# Single substitutions in a minibinder for an Akkermansia SprT-like protein

The target is an SprT-like domain-containing protein from Akkermansia, or possibly one domain of it: MSNLDTFKTYLTNNQNDEAINFLNNTYFQGDKTYQLKVKDFGGDHAHAKTGGTESSPCITFKPAYLRRILTSPTNEEEVFAKCISTLRHERMHVTQLIKGEFRTKTPDELEFMAYSEELLPDSALPALSDAMWEAAWKKADDHYGKLTIPSQAYQDRKALIDQLRANK

The starting design is an 85-residue minibinder: MKKMKEYSELLDKPYETKEQAKEVLEEVLKYVIEDYKEKGQYYDFEEDVKIEEEEDAVYLELDGLEYTFYKSGDLYYFDLNFFNE

At the site, the binder's fourth strand pairs with the target's strand from H47 to G51, while binder helices and loops meet the neighboring target stretch from F102 to E111. The structures and binding effects described here are computed predictions, not measurements. Each trial makes one substitution in the parent sequence, meaning the best design so far.

1. Does F82Q loosen the binder's hold on the target? Yes, the predicted hold is much weaker. On the binder's fourth strand, F82 nestles among target H93, F102, P107, L110 and E111. Glutamine keeps the backbone pairing with target T50 and hydrogen-bonds to E111, but loses P107 and L110. A polar bond seems a poor trade for a ring filling this largely hydrophobic pocket.

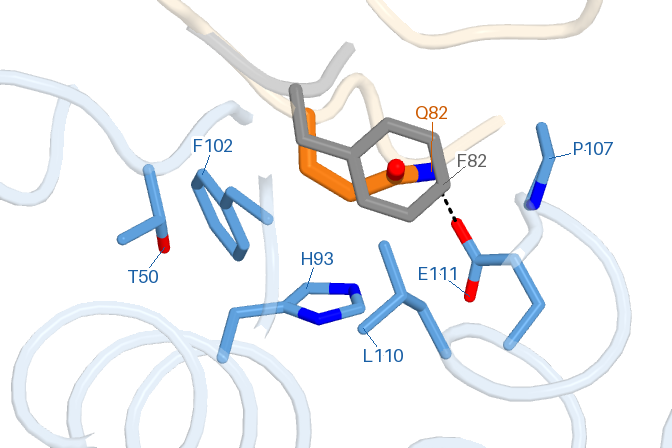
F82Q beside target T50, H93, F102, P107, L110 and E111, with the old side chain gray, the new one orange and target residues blue. The close-ups each come from a single predicted structure, whose polar contacts are dashed; only those that persist from model to model count as bonds in the text.

2. Is the effect of L62I on affinity positive, negative or null? Strongly negative, by prediction. L62, on the binder's second strand, only grazes target P107, and the variant cannot be placed reliably on the target. So faint a contact explains little; perhaps isoleucine's branching near the backbone disturbs the binder's own core.

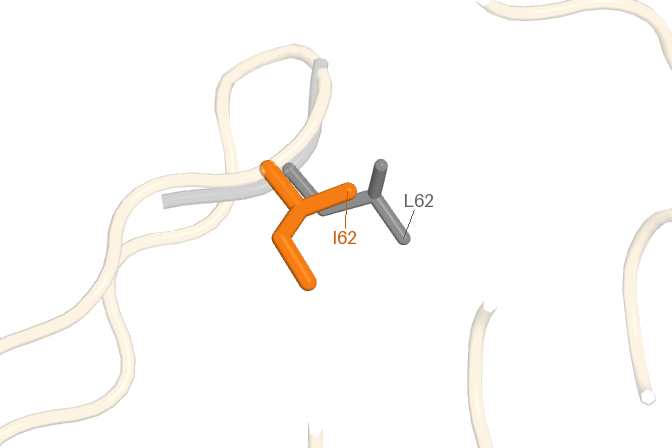
L62I, with no target residue close enough to draw.

3. Does the Y43F variant bind less well than the parent sequence? Yes, it is predicted to bind far less well. Y43 sits in a binder loop, just brushing target P107 and D108, and with phenylalanine no dependable binding arrangement emerges. Only a hydroxyl is removed, so that group may support the loop, though the contacts do not show how.

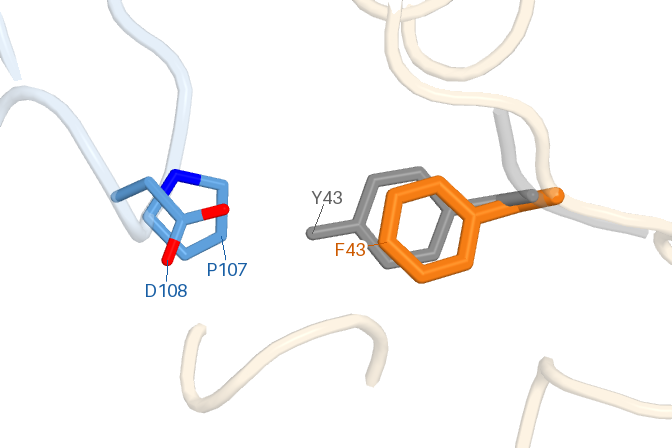
Y43F overlaid on the parent's pose, near target P107 and D108.

4. Does the D74N variant bind more or less avidly than the parent sequence? About equally, in the prediction. Neither side chain at this binder loop position keeps in contact with the target, which probably explains why the charge matters little. The parent keeps D74.

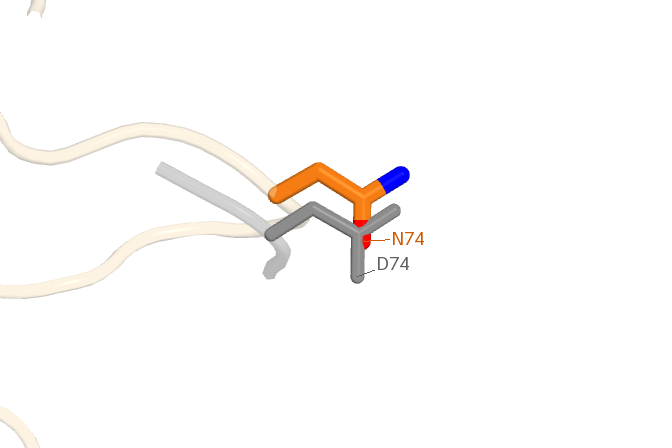
D74N, with no target residue within drawing range.

5. Does Q41N weaken the hold? Yes, the modelled hold drops sharply. From a binder loop, Q41 hydrogen-bonds to target T106 and D108 and rests against T106. The asparagine variant has no trustworthy placement. It offers the same amide on a chain one carbon shorter, which suggests that reach matters.

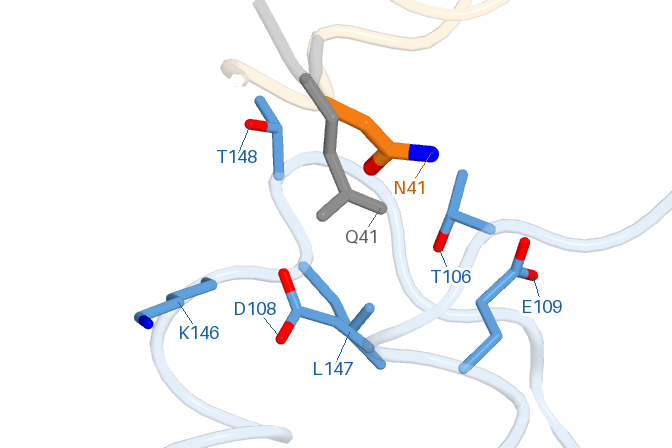
Q41N overlaid on the parent's pose, near target T106, D108, E109 and K146 to T148.

6. What does L80E do to affinity? The computed effect is strongly negative. L80, on the binder's fourth strand, lies against target F102, and with glutamate the complex becomes uncertain. Putting a charge against that aromatic ring probably costs water contacts without offering anything in return.

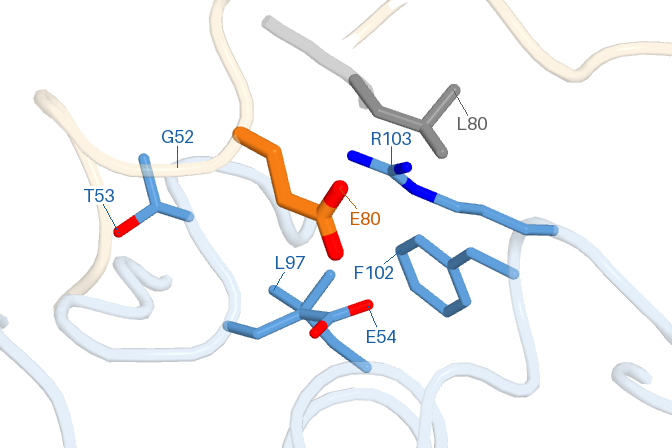
L80E overlaid on the parent's pose, near target G52, T53, L97, F102 and R103.

7. Does Q41I bind less well than the parent sequence? Yes, far less well by prediction, and the variant finds no convincing position on the target. Isoleucine cannot form the side-chain hydrogen bonds that binder Q41 makes to target T106 and D108. Together with asparagine, it suggests a need for both length and a polar tip.

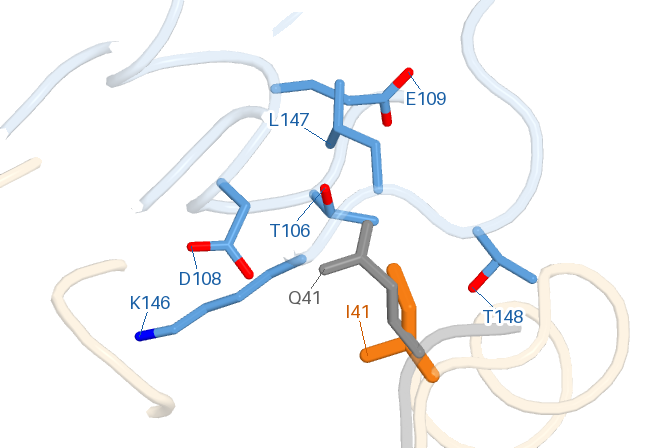
Q41I near target T106, D108, E109 and K146 to T148.

8. Is L11M a more or less avid binder? Its predicted avidity is about the same. In the binder's first helix, leucine skims target R103, whereas methionine settles against it, and binder E85 picks up target H45. These peripheral contacts apparently add little, and L11 stays.

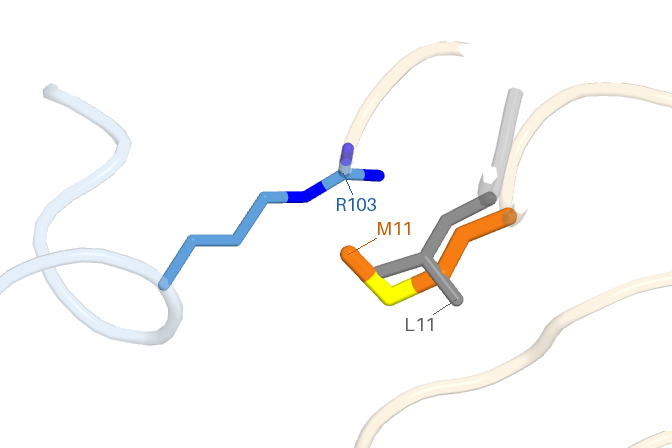
L11M beside target R103.

9. Does L80M reduce the binder's grip? No, the predicted grip becomes firmer. Methionine keeps leucine's contact with target F102, and its backbone now hydrogen-bonds to that of target G52. Binder E85 also meets target H45, though that brought no clear benefit with L11M. A flexible, unbranched hydrophobic chain may let the strands pair further while still covering F102. L80M joins the parent sequence.

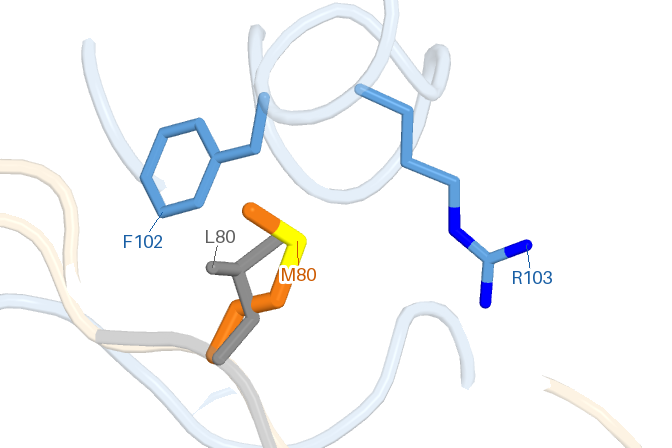
L80M beside target F102 and R103.

10. Is the effect of D79E positive, negative or null? Positive, as computed. On the binder's fourth strand, aspartate touches target G52 and hydrogen-bonds to its backbone. Glutamate keeps the touch but loses the bond, while binder N81 gains contact with target G51. The longer side chain may let the strand settle better, but the contacts do not clearly explain the gain. D79E is carried forward alongside L80M.

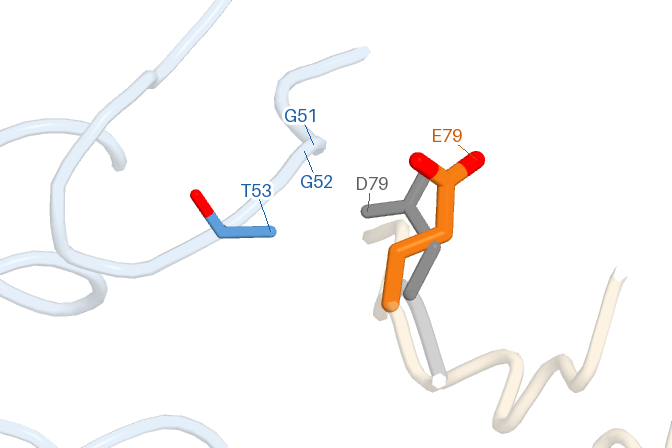
D79E beside target G51, G52 and T53.

11. Does G64N bind less well than the parent sequence? Yes, much less well in the prediction. This binder loop glycine has no steady target contact, and asparagine only just reaches target E111. Some contacts appear elsewhere, but binder S8 loses its backbone hydrogen bond to target R103, and binder Y36 lets go of target K105. The loop may need a backbone shape that glycine adopts most easily.

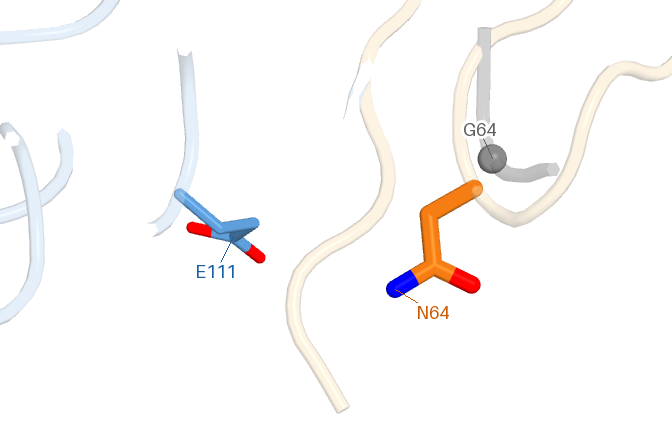
G64N near target E111.

12. Does L65F bind more or less avidly? Far less avidly, by prediction. On the binder's third strand, both residues contact target F102, P107 and L110. Binder F78 loses target R103, while hydrogen bonds appear from binder E79 to target G52 and binder N84 to target H89. These shifts hardly explain so large a drop, but the ring may crowd a space that leucine already fills.

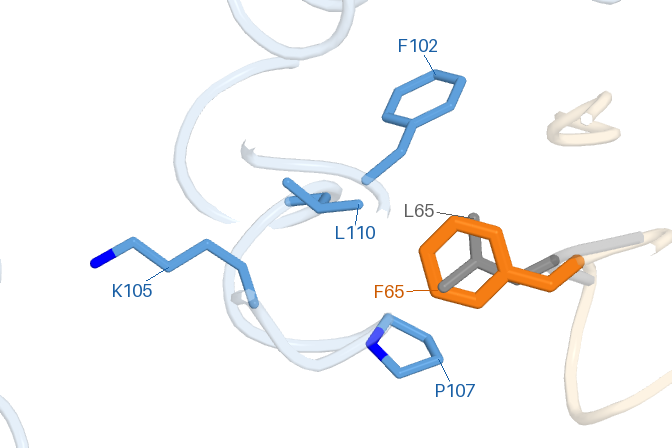
L65F beside target F102, K105, P107 and L110.

13. Does S8N weaken the hold? No, the modelled hold is essentially unaffected. In the binder's first helix, S8 hydrogen-bonds to target R103 through both backbone and side chain. Asparagine gives up the backbone bond but still bonds to R103 and lies against it, apparently an even exchange. S8 is retained.

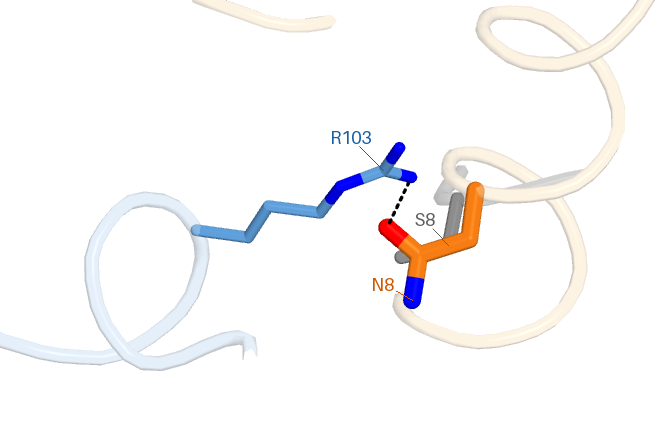
S8N beside target R103.

14. Which way does K39F move affinity? The predicted effect is negative. K39, in the binder's second helix, hydrogen-bonds to the backbone of target T104 and forms a salt bridge with target E109. Phenylalanine loses both, instead touching target T106 and bonding through its backbone to target T148. Among other shifts, binder Q41 loses its bond to T106. This polar patch seems to prefer lysine's charged tip.

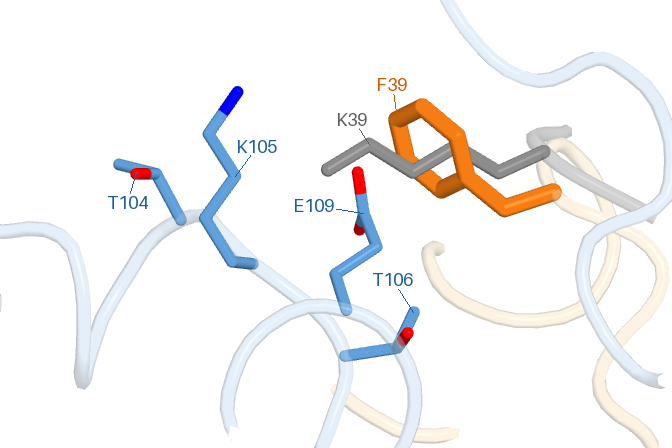
K39F beside target T104, K105, T106 and E109.

15. Does F83V bind less well than the parent sequence? No, it is expected to bind about as well. On the binder's fourth strand, F83 touches target F41, A46 and K49, and valine keeps only K49. Binder N81 also loses K49, and binder N84 its backbone bond to target H47. The contacts do not explain this tolerance, although valine generally suits strands. F83 remains.

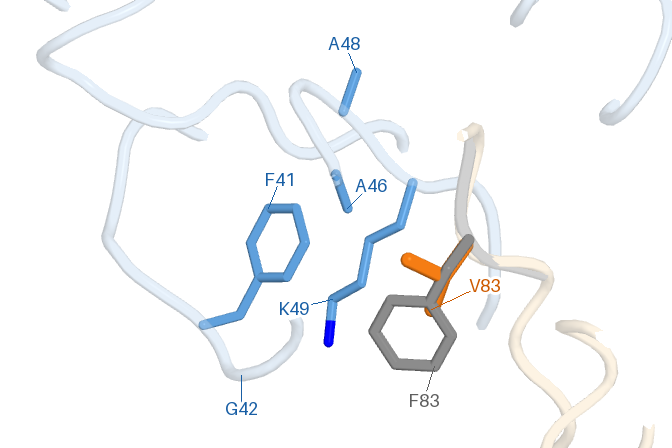
F83V near target F41, G42, A46, A48 and K49.

16. Is E79Q more or less avid than the parent sequence? Equally avid, roughly, in the prediction. Both binder side chains rest against target G52. Since glutamine matches glutamate and aspartate trails it, length seems to matter more than charge here. The parent keeps E79.

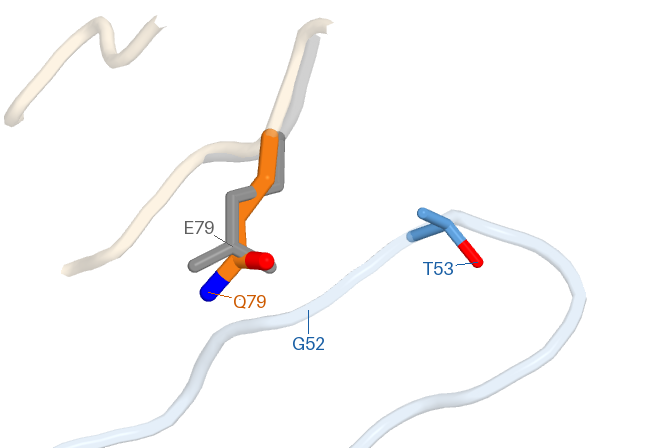
E79Q beside target G52 and T53.

17. Does Q41L reduce the hold? Yes, the computed hold is reduced. Leucine still touches target T106 but lacks glutamine's hydrogen bonds to T106 and D108. The backbone bond to target T148 passes from binder G40 to K39, and binder Y36 loses some contact with target K105. Leucine fares less badly than asparagine or isoleucine, but nonpolar contact evidently cannot replace a well-placed amide.

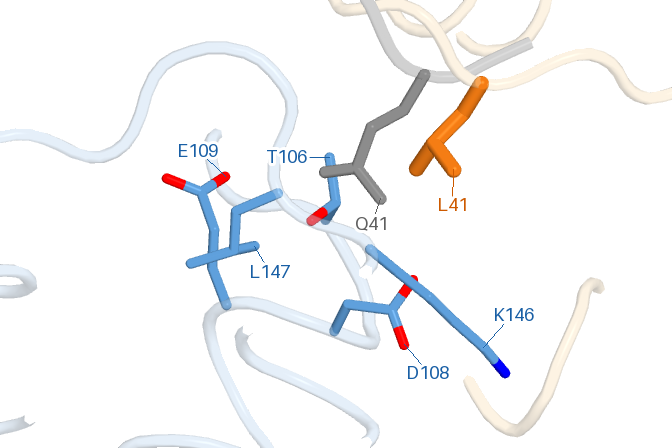
Q41L near target T106, D108, E109, K146 and L147.

18. Is the effect of Y36D positive, negative or null? Strongly negative, as modelled. From the binder's second helix, Y36 lies across target K105, T106 and P107 and hydrogen-bonds to the K105 backbone. Aspartate keeps only the T106 contact, and binder Q41 loses its bond to T106. A short acid probably cannot cover this loop as tyrosine does, and a new bond from binder N84 to target H89 does not make up the difference.

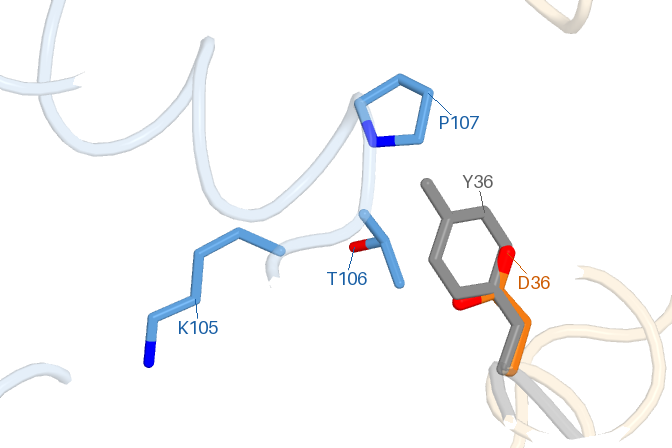
Y36D beside target K105, T106 and P107.

The best design overall carries L80M and D79E. It is predicted to bind far better than the start, with a confidently modelled interface: MKKMKEYSELLDKPYETKEQAKEVLEEVLKYVIEDYKEKGQYYDFEEDVKIEEEEDAVYLELDGLEYTFYKSGDLYYFEMNFFNE

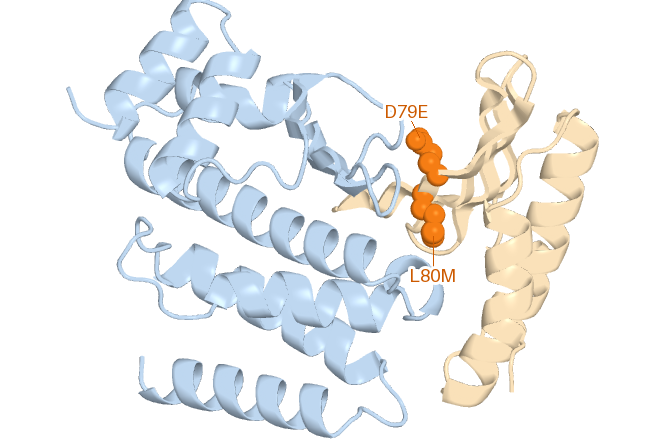
The whole final complex, with the target pale blue, the binder pale orange and the changed side chains as orange spheres.

The predictions favor a binder strand paired with target H47 to G52, with well-fitted hydrophobic side chains around target F102, P107 and L110. On the binder, that means phenylalanine at 82, leucine at 65 and methionine at 80, with glutamate or glutamine at 79. Along target T104 to E109, they favor side chains with reach and a polar tip: binder Y36, K39 and Q41.

The changes to avoid are polar residues at binder positions 80 and 82, extra bulk at 65, and shorter or purely nonpolar replacements at 36, 39 and 41. Binder Y43, L62 and G64 also look best left alone, despite making little target contact. Positions 8, 11, 74 and 83 tolerate the substitutions tried, with no clear predicted gain.